# A minibinder for Marseillevirus ribonuclease H

The target is ribonuclease H from Marseillevirus, or possibly one domain of it: MYQIYTDGSCLKNPGKGGYGVVITRNDEVLSTLSGHMAETTNNQAEAAACIVALSWLSEPTEVEICSDSKYVVDGITKWIGGWKKNGWRTANKKPVLNKEFWLELDRLNSKHKVTWTWVARSSHEFNVMADKLANDAAKEK

The starting binder has 89 residues: MIIKVKDKELIEALERLKSKELSEPIVLLYLQVMVQRAAEEVGISKEIVKKFLKENGKAILEGAKKGKLKFIFTNDKGKLKAKLIPEEN

The target's site includes a helical face (Ala48 to Trp56), a neighbouring helix (Glu100 to Lys111), strands carrying Tyr19 and Leu30 to His36, and the C-terminal rim. The structures and changes in binding described here are predictions of a computational model, not experimental observations. Each candidate is compared with the parent sequence, the best design so far. Mutations are always in the binder.

## The helical face and its charged border

The first candidate has asparagine in place of Arg16, which forms a salt bridge with target Glu104, and tyrosine in place of Val33, which rests on target Val52 and Trp56. By the model, it is much less likely to bind. Tyr33 adds hydrogen bonds to the target backbone, but Asn16 only grazes target Arg107. The lost charge pair, the bulky ring or both may be responsible.

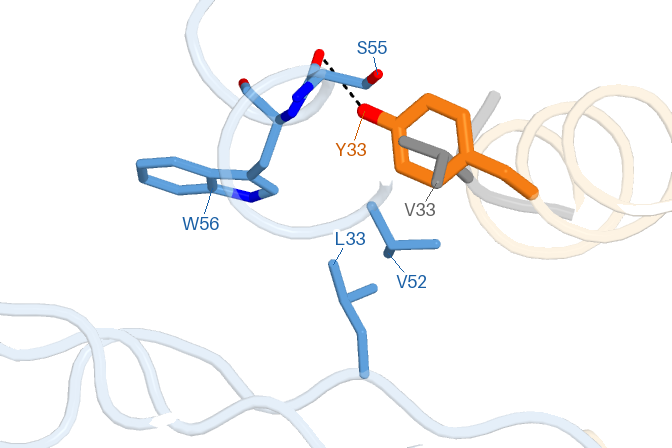
Tyrosine in place of Val33 near target Leu33, Val52, Ser55 and Trp56, with the old side chain gray, the new one orange and target residues blue. These views use one predicted model apiece and draw its polar contacts as dashes; the discussion ignores those that don't recur across predictions.

Next, tyrosine stands in place of Arg16, and alanine in place of Ser23, which hydrogen-bonds to target Glu100 through both side chain and backbone. Predicted binding becomes less likely. Tyr16 hardly reaches target Glu104 and Ala23 merely leans on Glu100, suggesting that these carboxylates need polar partners.

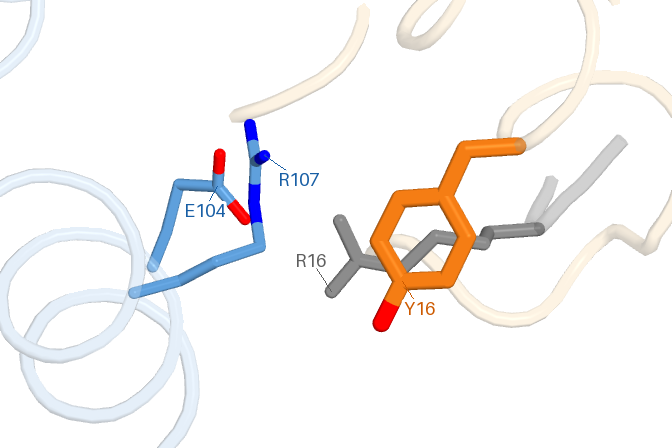
Tyrosine in place of Arg16, with target Glu104 and Arg107.

Isoleucine in place of Leu22, which lies against target Glu100 and Glu104, comes with serine in place of Tyr30, which covers target Ile51 and Ser55 and hydrogen-bonds to Glu104 and Arg107. The model rates this candidate less likely to bind. Both new residues make only glancing contact. Serine keeps a hydroxyl but probably lacks the ring's reach and packing surface.

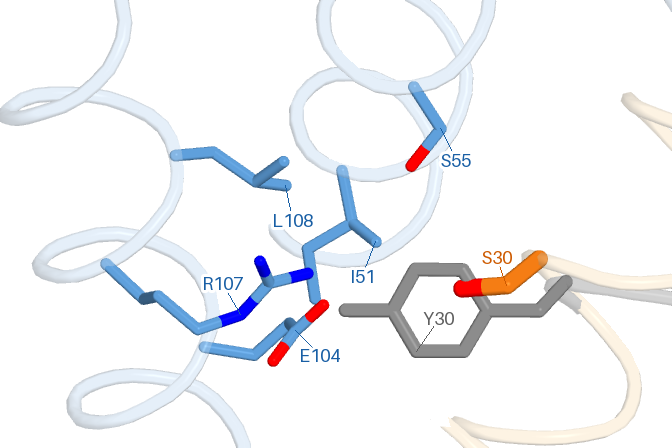
Serine in place of Tyr30, with target Ile51, Ser55, Glu104, Arg107 and Leu108.

Another candidate carries valine in place of Glu9, the salt-bridge partner of target Arg107 and Lys111, and alanine in place of Val33, over target Val52 and Trp56. The modelled likelihood of binding is about unchanged. Val9 touches target Lys111, and Ala33 still meets the helical face. Glu9's salt bridges appear dispensable, perhaps because water competes for exposed charges.

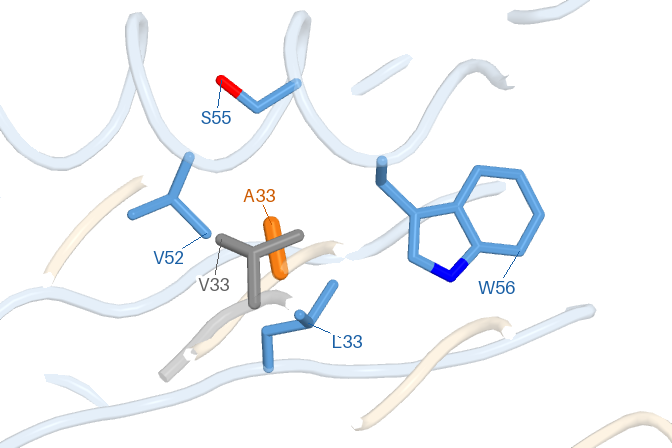
Alanine in place of Val33, with target Leu33, Val52, Ser55 and Trp56.

Valine in place of Glu9 returns with leucine in place of Arg16, changing the partners of target Arg107, Lys111 and Glu104. This pair is less likely to bind, by the model. Val9 brushes the target near Ser58, while Leu16 rests on Arg107. Since Val9 was tolerated before, the missing bridge to Glu104 is the likelier cause.

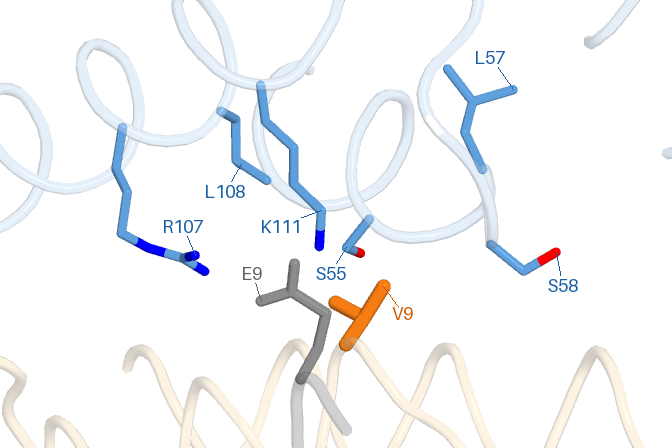
Valine in place of Glu9, with target Ser55, Ser58, Arg107 and Lys111.

Proline in place of Leu22 accompanies leucine in place of Ile26. Both old residues contact target Glu100 and Glu104, and Ile26 also meets Phe101. The predicted chance of binding falls. Leu26 keeps the same partners, but Pro22 scarcely touches Glu100. Proline may constrain the loop unfavourably, though the two effects cannot be separated.

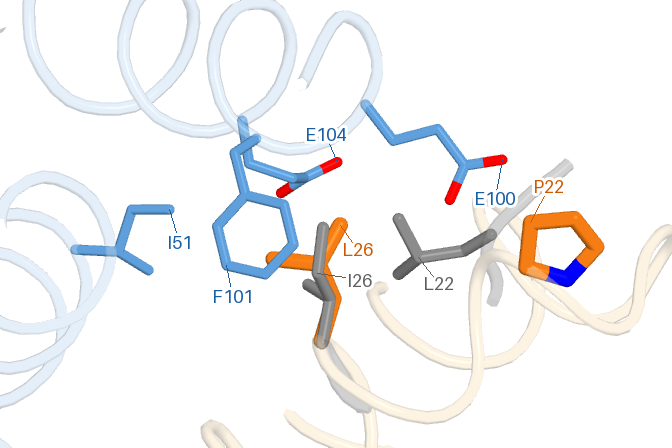
Leucine in place of Ile26 and proline in place of Leu22, with target Ile51, Glu100, Phe101 and Glu104.

## The C-terminal rim and the central contacts

Isoleucine in place of Leu22, beside target Glu100 and Glu104, is now paired with arginine in place of Lys50, which forms a salt bridge with target Glu140. The model finds the candidate more likely to bind, and it becomes the parent sequence. Ile22 makes little contact. Arg50 keeps the bridge and also lies against target Ser34, Gly35 and Ala137, so its broad guanidinium group plausibly supplies the gain.

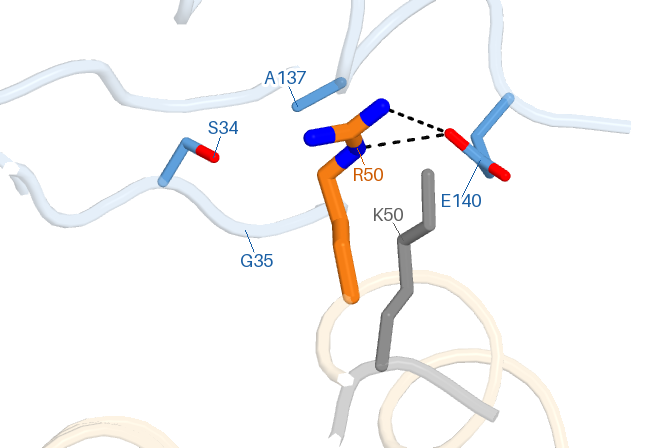
Arginine in place of Lys50, with target Ser34, Gly35, Ala137 and Glu140.

The following candidate has methionine in place of Ile26, over target Glu100, Phe101 and Glu104, and alanine in place of Val33, over target Val52 and Trp56. Binding is less likely in the model. Met26 extends to target Ile51, but Ala33 now barely meets the surface, and binder Arg50 loses some packing. Thinner packing may explain the decline, although Ala33 was tolerated earlier.

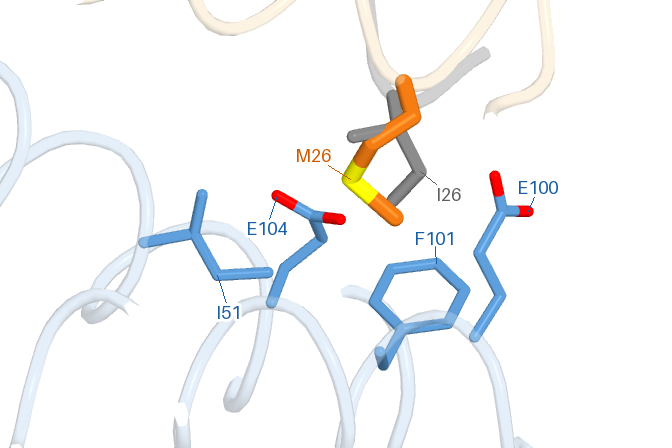
Methionine in place of Ile26, with target Ile51, Glu100, Phe101 and Glu104.

Proline in place of Val5 and alanine in place of Ser19 alter residues with no lasting target contact. The candidate is predicted to be about as likely to bind as the parent sequence. Neither new residue engages the target, which fits that result.

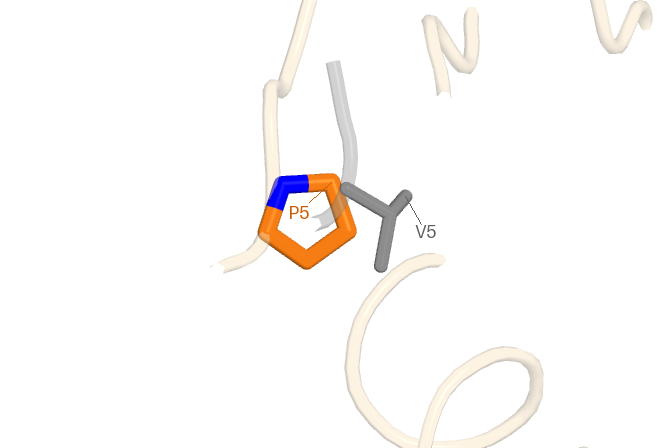
Proline in place of Val5, with no target residue close enough to draw.

Glutamine in place of Glu9, paired with target Arg107 and Lys111, joins tyrosine in place of Arg16, paired with target Glu104. By the model, binding becomes far less likely. Gln9 finds the target backbone at Ser55 and Leu57, and Tyr16 lies on Arg107. The bridge to Glu104 disappears, as does binder Ser23's backbone bond to Glu100, and the new contacts apparently cannot compensate.

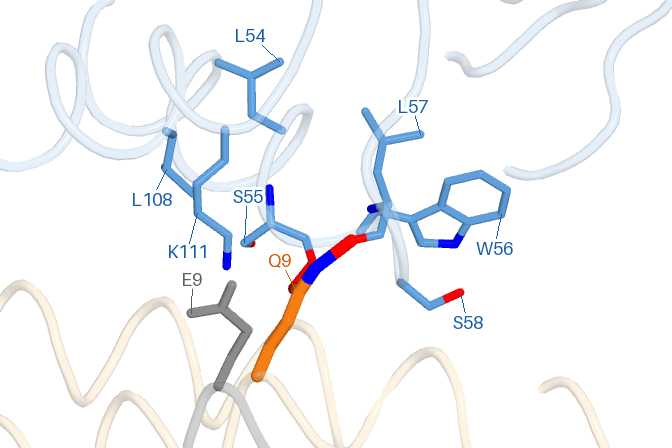
Glutamine in place of Glu9, with target Ser55, Leu57, Ser58 and Lys111.

Serine in place of Val33, on target Val52 and Trp56, is combined with threonine in place of Lys54, on target His36, Glu140 and Lys141. The model sees no real change in the likelihood of binding. Ser33 hydrogen-bonds to target Ser55 and the nearby backbone, while Thr54 retains only His36. New polar bonds may offset the lost packing.

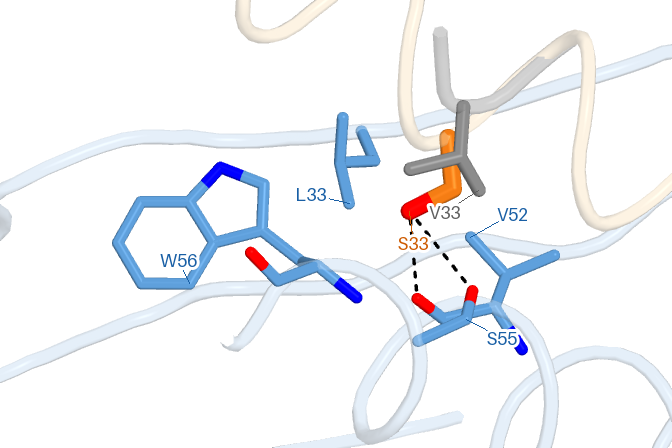
Serine in place of Val33, with target Leu33, Val52, Ser55 and Trp56.

## The strand edge and the Glu100 patch

Valine in place of Glu9, the partner of target Arg107 and Lys111, now comes with leucine in place of Lys46, which hydrogen-bonds to the backbone of target Thr32. More likely to bind by the model, this candidate becomes the parent sequence. Val9 has no lasting contact, whereas Leu46 settles on target Ser34, and binder Arg50 reaches target Asp136. Nonpolar packing on the strand may suit this spot better than a flexible charge, though leucine is not tested alone.

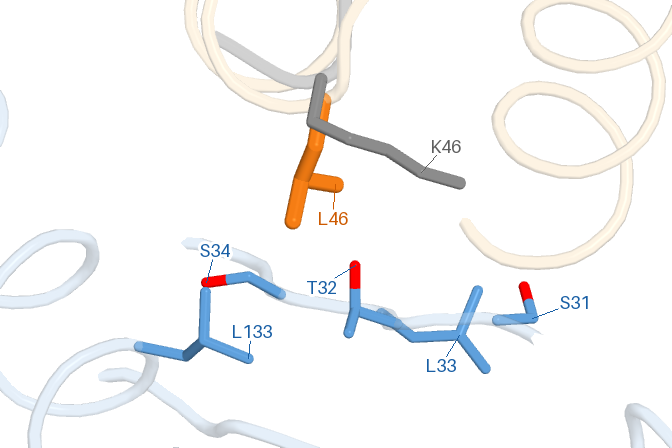
Leucine in place of Lys46, with target Ser31, Thr32, Leu33, Ser34 and Leu133.

Threonine in place of Ser23, hydrogen-bonded to target Glu100, is tried with glutamate in place of Lys51, which touches target Glu140. The computed likelihood of binding drops. Thr23 keeps the side-chain bond but not the backbone one, and Glu51 loses touch with the target. An altered loop fit or repulsion from Glu140 could account for this.

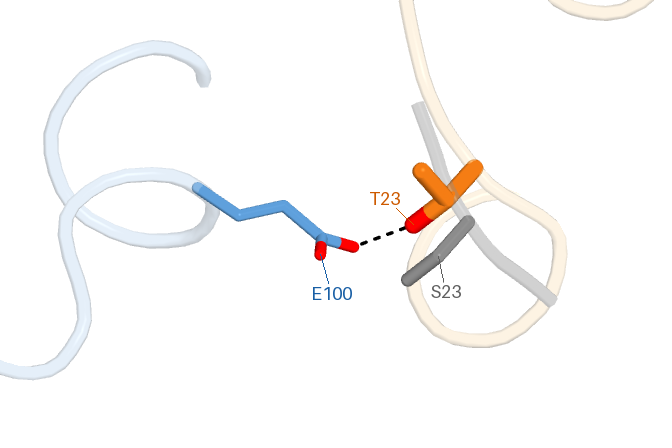
Threonine in place of Ser23, with target Glu100.

Arginine in place of Ser23, at target Glu100, accompanies glutamine in place of Lys54, which lies on target His36 and Lys141 and bonds to the C-terminal backbone. This candidate is less likely to bind, according to the model. Arg23 gains a salt bridge with Glu100 but loses the backbone bond, and Gln54 packs without hydrogen bonding. A charge pair seemingly cannot replace these close bonds.

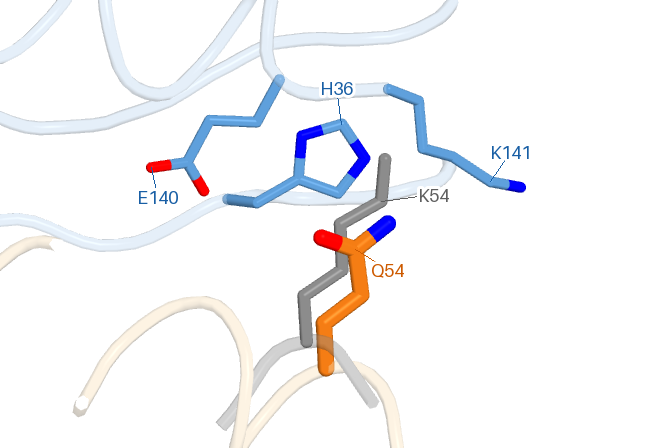
Glutamine in place of Lys54, with target His36, Glu140 and Lys141.

Glutamate in place of Ile22, which skims target Glu100 and Glu104, comes with phenylalanine in place of Arg37, which lies on target Trp56 and bonds to its backbone. The model makes binding much less likely. The binder shifts: Glu22 sits near the like charge of Glu104, Phe37 turns to target Leu33, and binder Ser23 loses its bonds to Glu100. Repulsion and the lost anchor at Trp56 may both contribute.

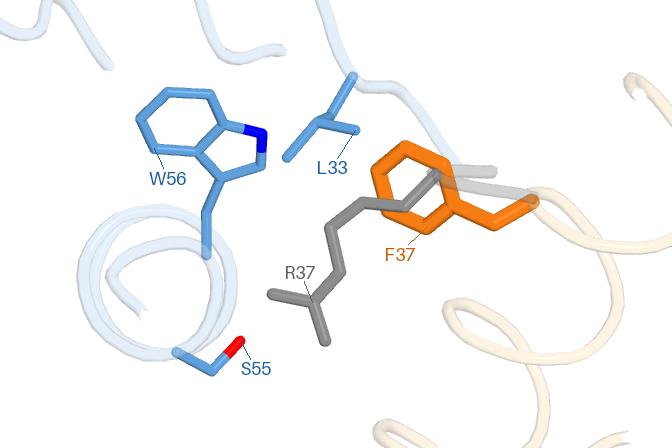
Phenylalanine in place of Arg37, with target Leu33, Ser55 and Trp56.

## The flanks of the helical face

Methionine in place of Ile26, over target Glu100, Phe101 and Glu104, returns with isoleucine in place of Gln36, which touches target Leu33 and hydrogen-bonds to Tyr19 and the Ser34 backbone. The candidate is more likely to bind, by the model, and becomes the parent sequence. Met26 again reaches target Ile51, while Ile36 keeps only the Leu33 contact. Better nonpolar matching is a plausible reason, but Met26 fared worse alongside Ala33, so its own contribution is uncertain.

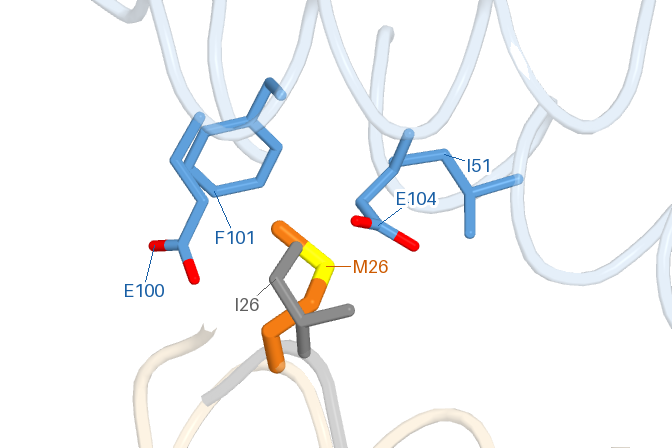
Methionine in place of Ile26, with target Ile51, Glu100, Phe101 and Glu104.

Leucine in place of Arg16, bridged to target Glu104, is paired with arginine in place of Met34, which has no lasting target contact. Predicted binding is far less likely. Arg34 hydrogen-bonds to target Ser58 and the nearby backbone, but Leu16 only rests on Arg107, and binder Leu29 and Tyr30 lose some packing. The missing salt bridge is again a likely contributor.

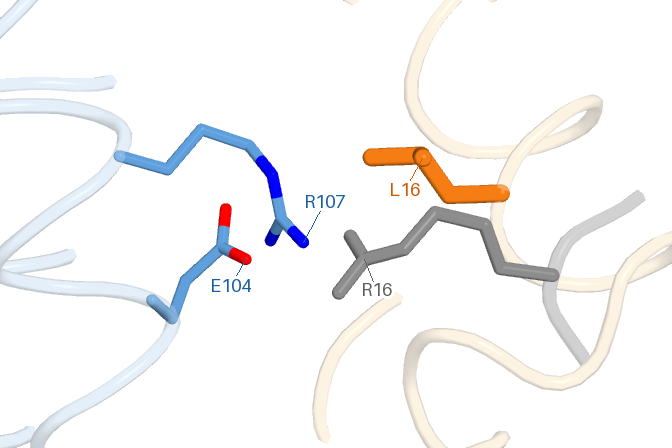
Leucine in place of Arg16, with target Glu104 and Arg107.

## What the target wants

The best design carries Val9, Ile22, Met26, Ile36, Leu46 and Arg50. By the model, it is much more likely to bind than the starting binder, and its interface is predicted with confidence.

Its sequence is: MIIKVKDKVLIEALERLKSKEISEPMVLLYLQVMVIRAAEEVGISLEIVRKFLKENGKAILEGAKKGKLKFIFTNDKGKLKAKLIPEEN

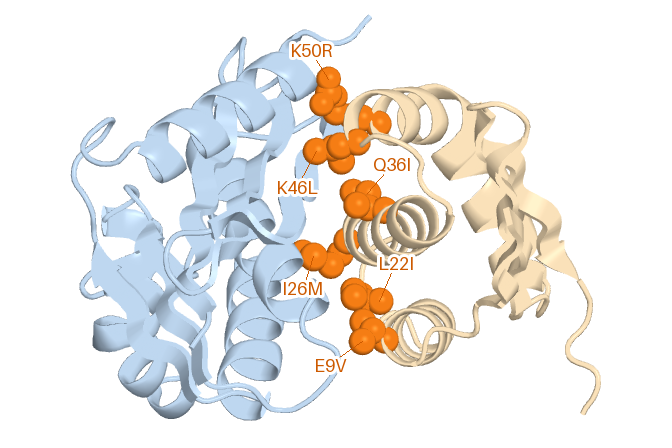
The final complex, with the target pale blue, the binder pale orange and side chains that differ from the start as orange spheres.

The predictions favor a largely nonpolar centre, with binder Met26, Leu29, Tyr30 and Val33 covering the target surface around Ile51, Val52, Trp56 and Phe101. Position 30 seems to need its aromatic reach, while position 33 can accept serine and, less consistently, alanine. Aliphatic side chains at binder positions 36 and 46 suit the strand around target Leu33.

Around this centre, the predictions favor binder Arg16 against target Glu104, Ser23 against Glu100, Arg37 at Trp56, and Arg50 reaching across the strand to Glu140. Every candidate that replaces Arg16 or Ser23 fares worse, although each also carries a second mutation. Binder Glu9's salt bridges appear unnecessary.

The predictions argue against acidic residues at binder positions 22 and 51, which face target carboxylates, and against trading the established polar anchors for extra contacts elsewhere.